User: The target is (4S)-4-hydroxy-5-phosphonooxypentane-2,3-dione isomerase from Propionibacteriales: MITTVCNVHVTDNGIEAFRAASLANAEASRNEPGVTRFDLLQQVDDPTRFILYEEYVDEAATQAHKTTPHYLTWREAVAELMATPRVTYSFGDKL
The starting binder is an antibody Fv: VH: QVELVQSGAEVKKPGESLKISCKGSGYNFTSFPLGWVRQAPGKGLEWMGIIYIILDETRYSPSFQGQVTISADKSISTAYLQWSSLKASDTAMYYCATGDDDKSALDYWGQGTLVTVSS VL: DIALTQPASVSGSPGQSITISCTGTSSTGKKLVFVSWYQQHPGKAPKLMIYDAKFRASGVSNRFSGSKSGNTASLTISGLQAEDEADYYCSSLLAWKESFVFGGGTKLTVL

The two are predicted to dock like this:
């Protein structure tokens, strides 16, 4: 099992667009056979900060996700909304 | 440290086959897709295609579809670019490159393999 | 699907700033997205300088900056130094085709 935590910081005027695009991506991503969890979290005290919390059955599923039309659509939609580069951390099995 | 080490320079004749290699080290080889870029002498960079190594899935630039074969051997962390029949116009420098998909960019490059095809 | 046009050459003096443009054109109305900039010294592999139009790659001097407006991306190099003399390529990632496109390259000369 692979868990990924993607840390996102968007521009002030990018919050609404990022939330909308990411909710659509999350909904489609949950239908992928290798995706067991796909959540969008917004920070309570800073609405420009989000986490994409993702769980996959294996590493191949993480790569398959990045080839899907919904991921590629999301990536294009949010590209100009980033205030800083995205940072993604990957984790193995839960201890 | 991420490193891509390519096979050595090749001198070939038209009609011969060739397979050049790119070995990755210092990272999990299957975690990142790997691409090939051509640069003819005195010319610019041309995208050839990419392999999603763990999926064994390739995507070719339209200009190179059917002209080359991109493959990988996960067990030895090595990607390949292959021609069944070389032409003089295949004379070029060939780079392998990879990168974090989050960047949508190629942040690690091999040193290049010069292929010379002449009669 | 999208073609990237760069000037063939630019020049500047040590200490000056220069800007290299990259303009995307498309017969199908595709927008310029996922712009990266690469530096290539003679006989060397390209080096990533800028990604996502504006973010510097690790270890790249803050003298290099990038921007994009509409379908034109720009690489700006401030405080020109002799070692900045190189070829510079822009690229765009075509999300629908999972393919990169490169511009024709710009030769930067430092006089």
């Amino acid at each position: 099992m692979i868990t990924t935590v993607c840390n996102v910081h968007v521009t002030d005027n990018g919050i609404e667009a990022f939330r909308a695009a990411s909710l659509a991506n999350a909904e489609a991503s949950r239908n992928e056979p290798g995706v067991t969890r796909f959540d969008l979290l917004q920070q309570v005290d800073d609405p420009t900060r989000f986490i994409l919390y993702e769980e996959y059955v294996d590493e191949a599923a993480t790569q398959a996700h990045k080839t899907t039309p919904h991921y590629l659509t999301w990536r294009e939609a949010v590209a100009e909304l980033m205030a800083t580069p995205r940072v993604t951390y990957s984790f193995g099995d839960k201890l | 440290q991420v490193e891509l080490v390519q096979s050595g320079a090749e001198v070939k004749k038209p009609g011969e086959s060739l397979k050049i290699s790119c070995k990755g080290s210092g990272y999990n080889f299957t975690s990142f897709p790997l691409g090939w870029v051509r640069q003819a002498p005195g010319k610019g960079l041309e995208w050839m295609g990419i392999i999603y190594i763990i999926l064994d899935e390739t995507r070719y630039s339209p200009s190179f579809q059917g002209q080359v074969t991109i493959s990988a051997d996960k067990s030895i962390s090595t990607a390949y670019l292959q021609w069944s029949s070389l032409k003089a116009s295949d004379t070029a420098m060939y780079y392998c490159a990879t990168g974090d998909d989050d960047k949508s960019a190629l942040d690690y490059w091999g040193q290049g393999t010069l292929v010379t095809v002449s009669s | 699907d999208i073609a990237l046009t760069q000037p063939a050459s630019v020049s500047g003096s040590p200490g000056q700033s220069i800007t290299i443009s990259c303009t995307g054109t498309s017969s199908t109305g595709k927008k310029l997205v996922f712009v990266s900039w690469y530096q290539q010294h003679p006989g060397k592999a390209p080096k990533l300088m800028i990604y996502d139009a504006k973010f510097r790659a690790s270890g790249v001097s803050n003298r290099f900056s990038g921007s994009k407006s509409g379908n034109t991306a720009s690489l700006t190099i401030s405080g020109l130094q002799a070692e900045d003399e190189a070829d510079y390529y822009c690229s765009s990632l075509l999300a629908w085709k999972e393919s990169f496109v490169f511009g024709g390259g710009t030769k930067l000369t430092v006089l």
Where do they meet?

Advisor: On the target's helices between E59 and A79, and the loop and strand from E80 to T88. The heavy chain covers target E59 to T67 and reaches R75, R86 and T88, while the light chain lies along R75 to P85. Numbering is sequential along each chain, and residues without a heavy or light label are the target's. All structures and outcomes here are computed predictions, not measurements.

User: Heavy D101 in CDR-H3 rests against target K66, and light K54 in CDR-L2 hydrogen-bonds to the M82 backbone. With heavy D101I + light K54Y, would binding get stronger?

Advisor: No, it is predicted to weaken, so the start remains the baseline. Heavy I101 still meets K66 and bonds to R75 through its backbone, but light Y54 only grazes E80, and heavy D102 trades T88 for Y71. Losing the M82 bond may contribute, though neither mutation is tested alone.

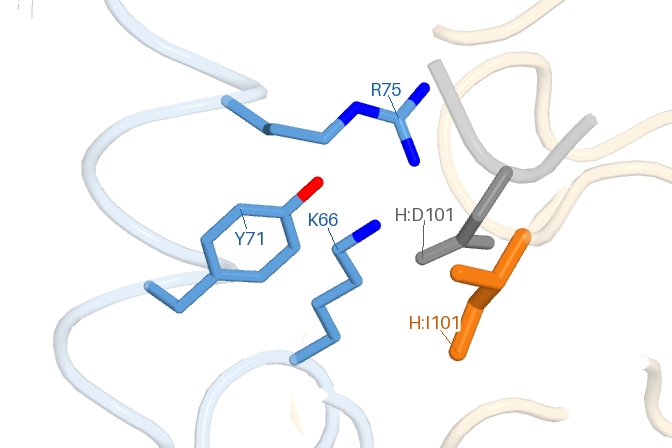
Heavy D101I beside target K66, Y71 and R75, with the old side chain gray, the new one orange and target residues blue. The close-ups each come from a single predicted structure, whose polar contacts are dashed; a bond that most other predictions lack is treated as absent in the text.

User: Light F34 in CDR-L1 lies against target R75, E76 and A79, and light F55 in CDR-L2 covers M82 through P85. Does light F34V + light F55P outperform the baseline?

Advisor: No, it is predicted to underperform by a wide margin. Light V34 hardly reaches A79, light P55 keeps only P85, and the links from heavy D102 to R86 and light K54 to M82 break. The smaller residues probably cannot cover the surface the rings do.

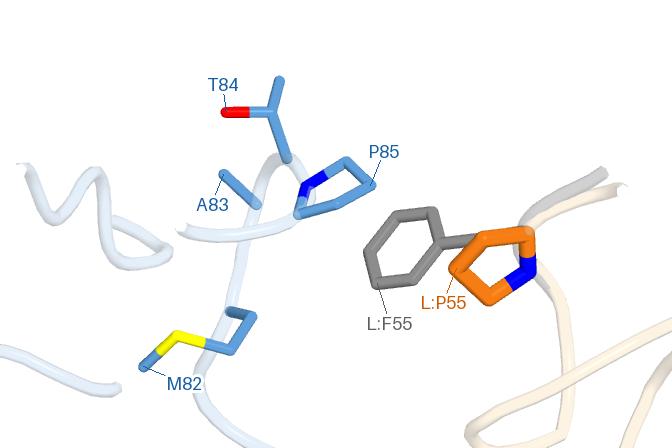
Light F55P with target M82, A83, T84 and P85.

User: Heavy S31 in CDR-H1 hydrogen-bonds to target E59 and Q63. Would skipping heavy S31R mean missing a better binder?

Advisor: No, predicted binding is about the same, and the baseline stays. The backbone bonds survive, the arginine bonds to target S90 instead of E59, and heavy N28 picks up E59. It looks like an even trade.

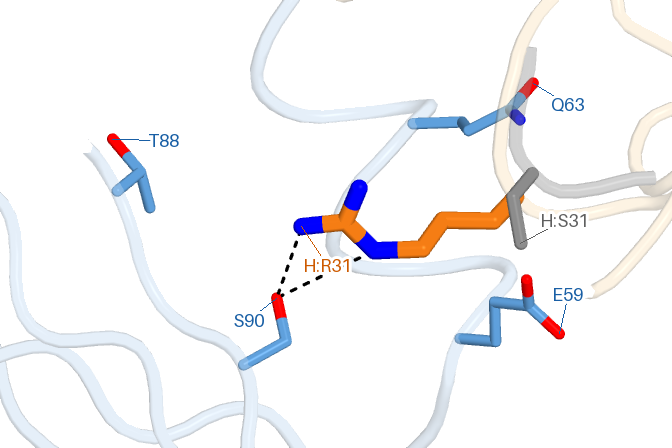
Heavy S31R with target E59, Q63, T88 and S90.

User: Light V33 in CDR-L1 touches target E76. Is light V33L predicted to bind more strongly?

Advisor: Yes, it is, and it becomes the baseline. Light L33 spans both E76 and E80, although heavy I54 slips off E59. The longer side chain likely covers more of the glutamates' carbon stems.

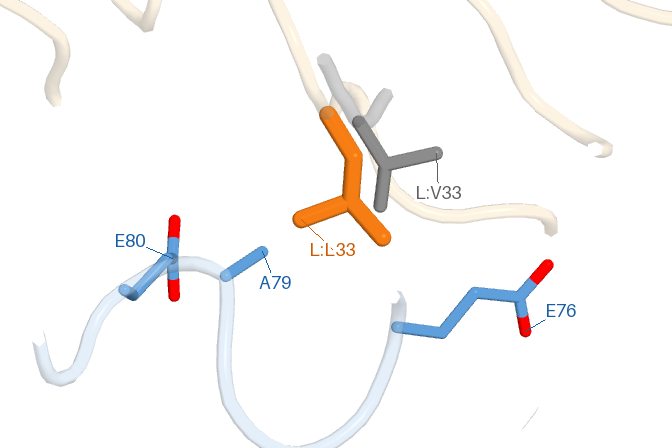
Light V33L with target E76, A79 and E80.

User: Heavy I54 in CDR-H2 now sits on target A60 and Q63, and light F55 on M82 through P85. Would heavy I54N + light F55D bind more weakly or more strongly?

Advisor: Far more weakly, by the prediction. Heavy N54 gains hydrogen bonds to E59 and Q63, but light D55 holds only P85, and light K54 lets go of M82. A small charged group probably suits this largely nonpolar loop poorly, though the asparagine may share the blame.

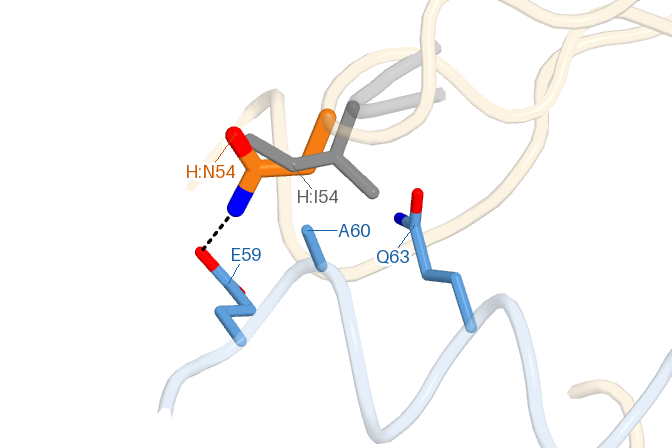
Heavy I54N with target E59, A60 and Q63.

User: In CDR-H3, heavy D102 forms a salt bridge with target R86 and bonds to T88, while heavy S104 bonds to R75. Would heavy D102E + heavy S104F be expected to raise or lower binding?

Advisor: Lower it, the prediction says. Heavy E102 bridges both K66 and R86 but loses the T88 backbone, and heavy F104 leans on L72 and R75 without serine's hydrogen bond. Heavy T30 and heavy S31 also lose bonds to E59. The added bulk may shift the heavy chain.

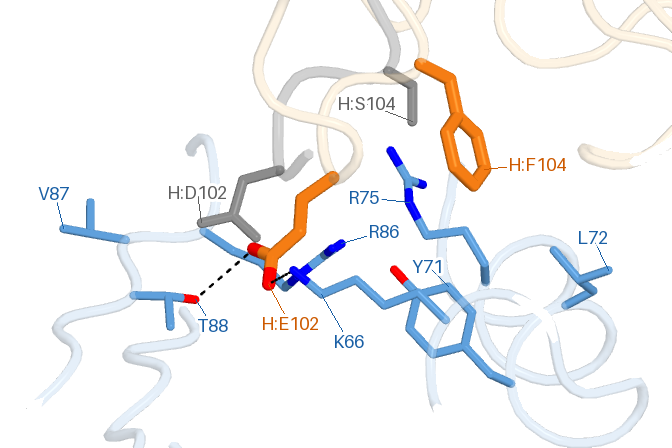
Heavy D102E + heavy S104F with target K66, L72, R75, R86 and T88.

User: Light L33 contacts target E76 and E80, and light F55 covers M82 through P85. If the binder carried light L33R + light F55W, would binding strengthen?

Advisor: No, it is expected to weaken instead. Light W55 keeps the same partners, while light R33 forms a salt bridge with E76 but leaves E80. Some heavy-chain bonds to E59 and T88 also go. The new charge pairing apparently fails to cover those losses.

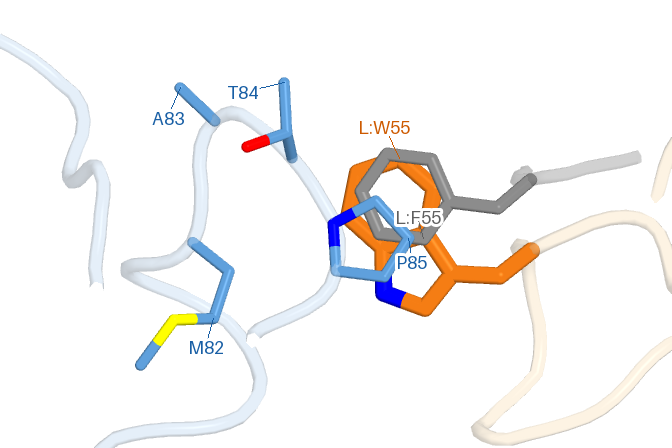
Light F55W with target M82, A83, T84 and P85.

User: Light K31 in CDR-L1 just brushes target E80, and light L94 in CDR-L3 has no lasting contact. Does light K31R + light L94F outperform the baseline?

Advisor: No, they are predicted to perform alike, so neither mutation is kept. Light R31 forms a salt bridge with E80, light F94 finds no partner, and light F34 loses E76. A surface salt bridge may gain little over contact with water.

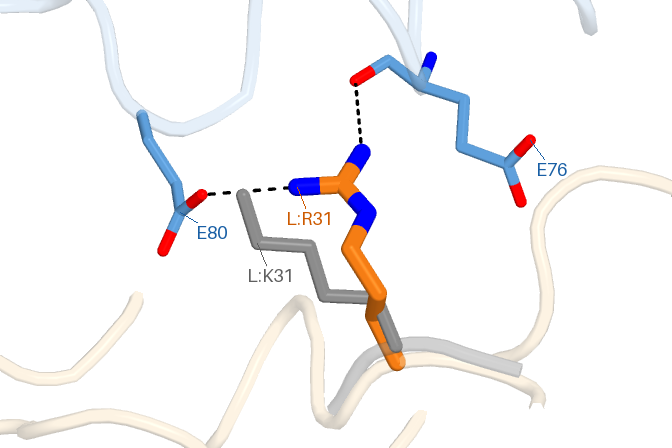
Light K31R with target E76 and E80.

User: In this baseline, heavy D101 pairs with target K66 and bonds to Y71 and R75, and light F55 still covers M82 through P85. I'm tempted to drop heavy D101G + light F55W. Would I miss a better binder?

Advisor: No, modelled binding is about the same, and the baseline holds. Heavy G101 keeps only its backbone bond to R75, and both light W55 and light K54 lose M82. The contacts don't explain why this costs so little.

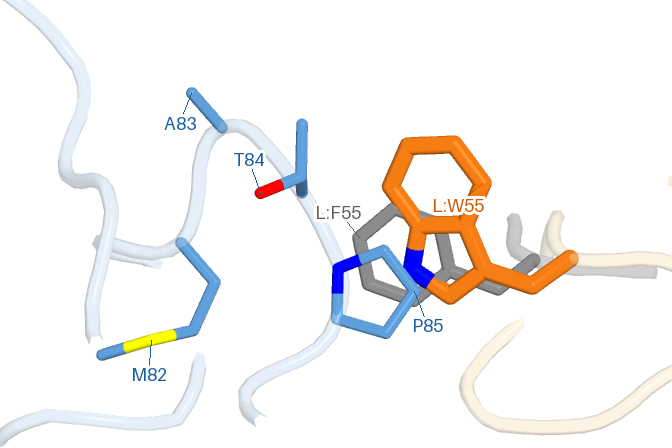
Light F55W beside target M82 through P85.

User: Heavy I54 touches target A60 and Q63, and light F34 touches R75, E76 and A79. Is heavy I54N + light F34D predicted to bind more strongly?

Advisor: No, it is predicted to bind much more weakly. Heavy N54 again bonds to E59 and Q63, and light D34 pairs with R75, but the ring's packing disappears, as does the bridge from heavy D102 to R86. Polar contacts seem a poor substitute for aromatic cover. Both rounds with heavy I54N also remove a ring, so its own effect is unclear.

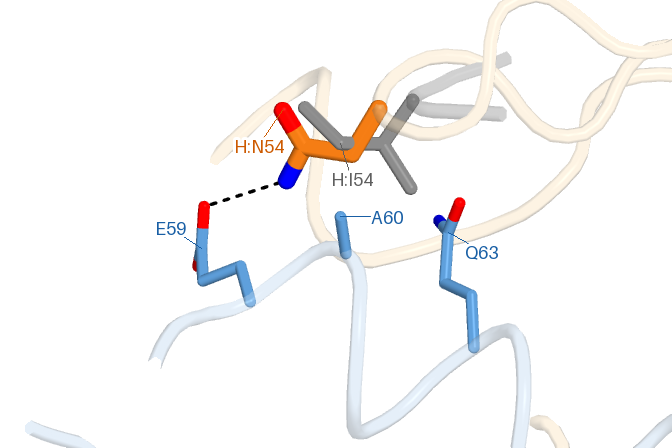
Heavy I54N beside target E59, A60 and Q63.

User: At that same position against target A60 and Q63, would heavy I54V alone bind more weakly or more strongly?

Advisor: More strongly, by the prediction, and it joins light V33L in the baseline. Valine keeps both partners. Elsewhere, heavy N28 bonds to E59, light L33 reaches A79 and light A95 meets E76, while heavy S31 loses a bond to E59. The smaller side chain may let the whole Fv settle better.

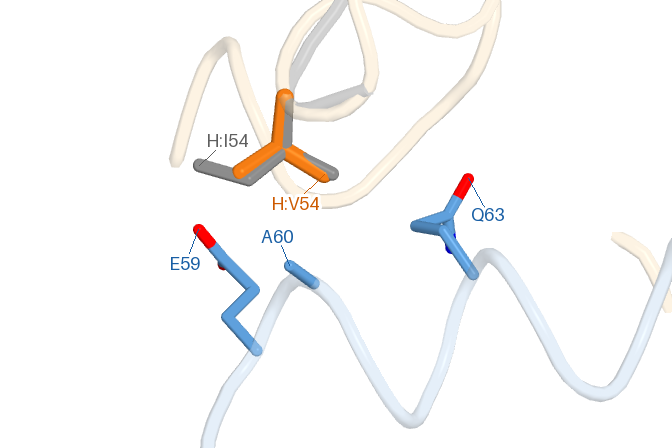
Heavy I54V with target E59, A60 and Q63.

User: Light Y51, a framework residue, rests on target P85. Would light Y51T be expected to raise or lower binding?

Advisor: It is expected to lower it sharply. Light T51 makes no stable contact, and light F34 loses E76. Aromatic rings stack well on proline, and threonine is probably too short to stand in.

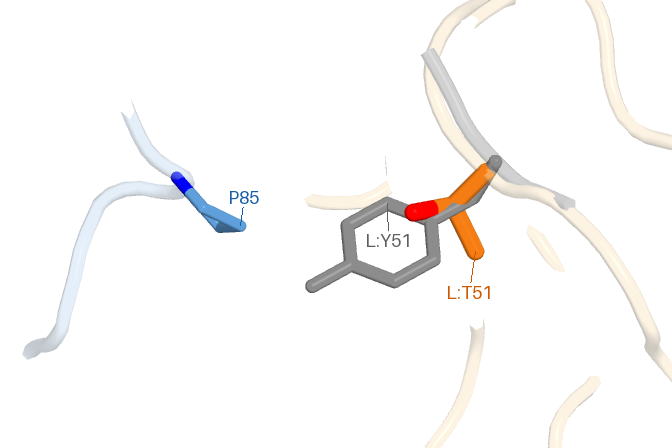
Light Y51T with target P85.

User: Light L93 in CDR-L3 only skims target R75. With light L93R, would binding get stronger?

Advisor: No, predicted binding weakens. The new arginine puts a positive charge near R75, and light F34 and light A95 both lose E76. Repulsion is the likely cause.

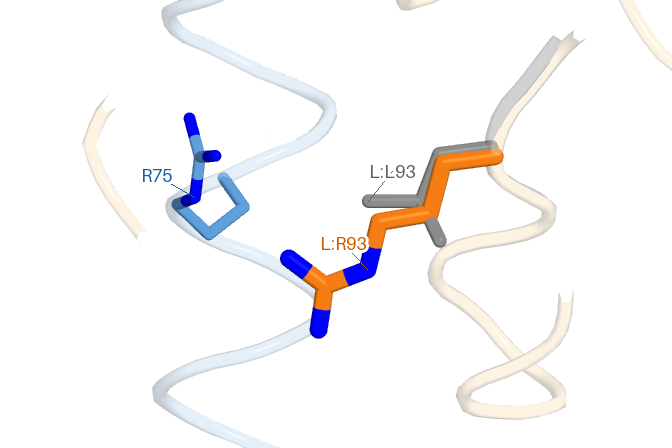
Light L93R with target R75.

User: Heavy S104 hydrogen-bonds to target R75, and light F55 lies over M82 through P85. Does heavy S104E + light F55W outperform the baseline?

Advisor: No, it underperforms in the prediction. Heavy E104 forms a salt bridge with R86 and touches R75, but hydrogen bonds to R75 from this position and heavy D101 vanish. Light W55 and light K54 lose M82. Since an earlier round tolerates that loss, the glutamate is the likelier cause.

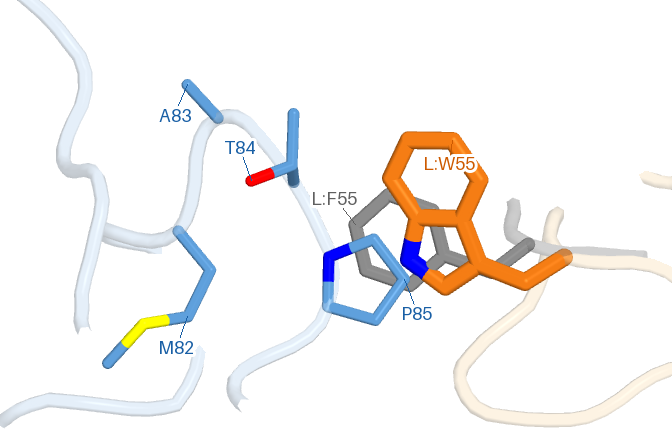
Light F55W with target M82, A83, T84 and P85.

User: Heavy R59 in CDR-H2 makes only glancing contact with target T67. Would leaving out heavy R59T mean missing a better binder?

Advisor: No, leave it out, as computed binding declines. Heavy T59 has no persistent contact and nothing else changes, so the contacts offer little explanation.

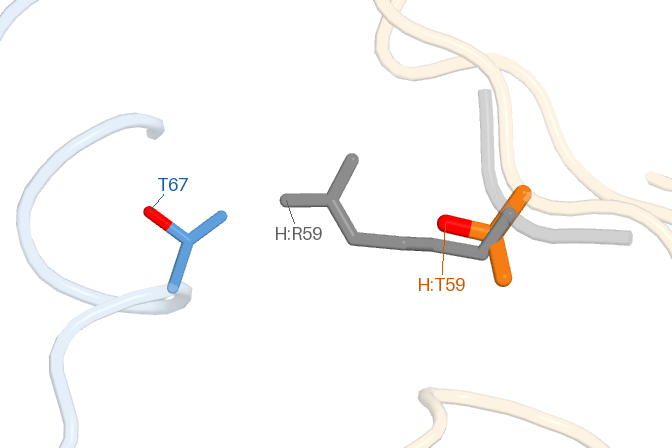
Heavy R59T with target T67.

User: Heavy Y52 in CDR-H2 leans on target T67. Heavy D102 touches V87, pairs with R86 and bonds to T88. Is heavy Y52I + heavy D102L predicted to bind more strongly?

Advisor: No, the prediction is weaker binding. Heavy I52 moves to Q63, and heavy L102 lies along R86 to T88 with no salt bridge or hydrogen bonds. Light A95 and light E98 lose contacts too. That polar stretch probably prefers a carboxylate.

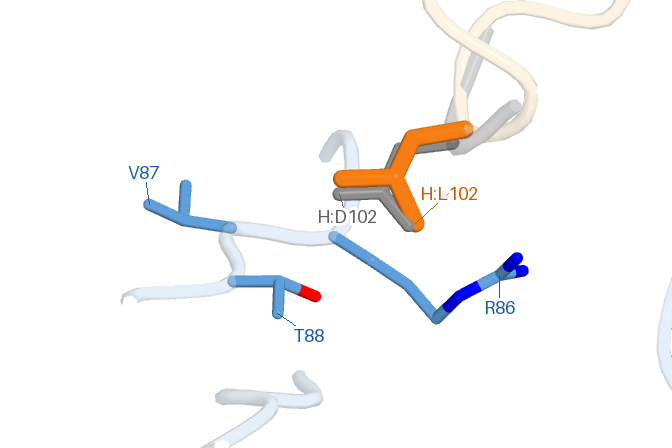
Heavy D102L with target R86, V87 and T88.

User: Light E98 in CDR-L3 touches target L72, and heavy Y52 touches T67. Would heavy Y52I + light E98F bind more weakly than the baseline, or more strongly?

Advisor: More strongly, as modelled, and both enter the baseline. Heavy I52 meets Q63, light F98 covers T67 and L72, and light W96 settles onto P69, L72 and T73. Heavy L55 loses A64 and light A95 loses E76. The new aromatic patch plausibly outweighs those losses, though neither mutation can be credited alone.

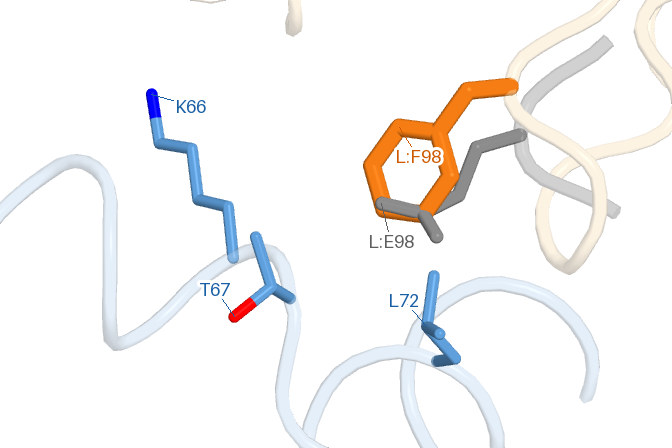
Light E98F with target K66, T67 and L72.

User: Heavy V54 now contacts target E59, A60 and Q63, while heavy E57, also in CDR-H2, has no regular partner. Would heavy V54I + heavy E57D raise or lower binding?

Advisor: Neither: predicted binding is roughly unchanged, and the baseline stands. Heavy I54 loses E59, heavy S31 regains its backbone bond there, and heavy D57 stays unengaged. Valine's earlier advantage may depend on its neighbors, or the second mutation may mask it.

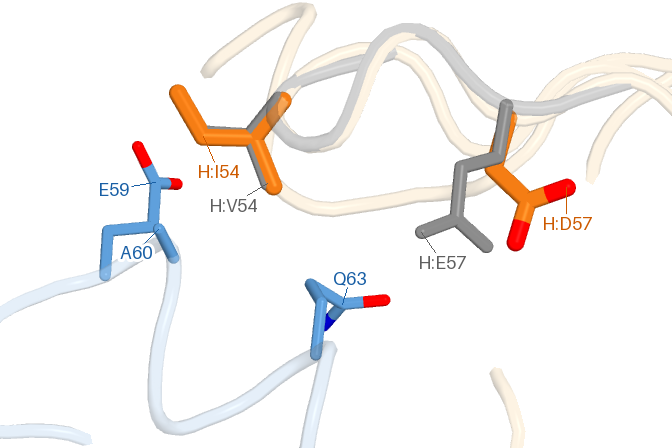
Heavy V54I + heavy E57D with target E59, A60 and Q63.

User: Which design is best overall?

Advisor: The one carrying heavy Y52I + heavy I54V + light V33L + light E98F. It is predicted to bind far better than the start, with a confidently modelled interface.
Its sequence is: VH: QVELVQSGAEVKKPGESLKISCKGSGYNFTSFPLGWVRQAPGKGLEWMGIIIIVLDETRYSPSFQGQVTISADKSISTAYLQWSSLKASDTAMYYCATGDDDKSALDYWGQGTLVTVSS VL: DIALTQPASVSGSPGQSITISCTGTSSTGKKLLFVSWYQQHPGKAPKLMIYDAKFRASGVSNRFSGSKSGNTASLTISGLQAEDEADYYCSSLLAWKFSFVFGGGTKLTVL

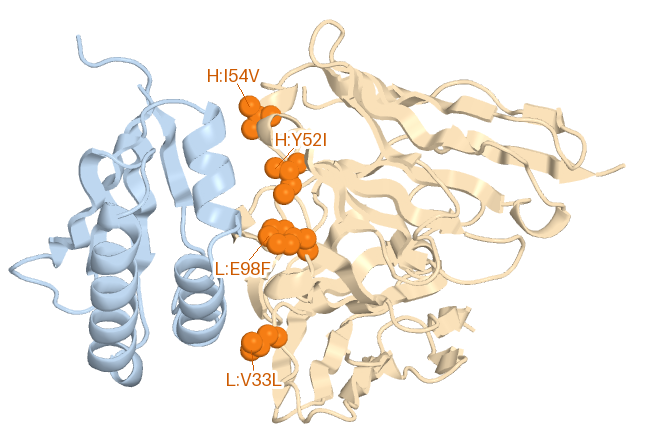
The whole final complex, with the target pale blue, the binder pale orange and side chains that differ from the start as orange spheres.

User: What does this target want from a binder?

Advisor: The predictions favor aromatic cover from the light chain: light F34 on target R75, E76 and A79, light Y51 on P85, light F55 over M82 through P85, and light W96 and light F98 around L72. Of these, only light Y51 is tested alone. Aliphatic residues suit the flanks, with light L33 along E76 to E80, and heavy I52 and heavy V54 near Q63.

They also favor short polar side chains elsewhere: heavy N28, heavy T30 and heavy S31 around target E59, heavy D102 at R86 and T88, and heavy S104 at R75. Heavy R59 is worth keeping despite its sparse contact.

They disfavor replacing the light-chain rings with small or acidic residues, placing positive charge beside target R75, and giving up packing or existing hydrogen bonds for a new salt bridge.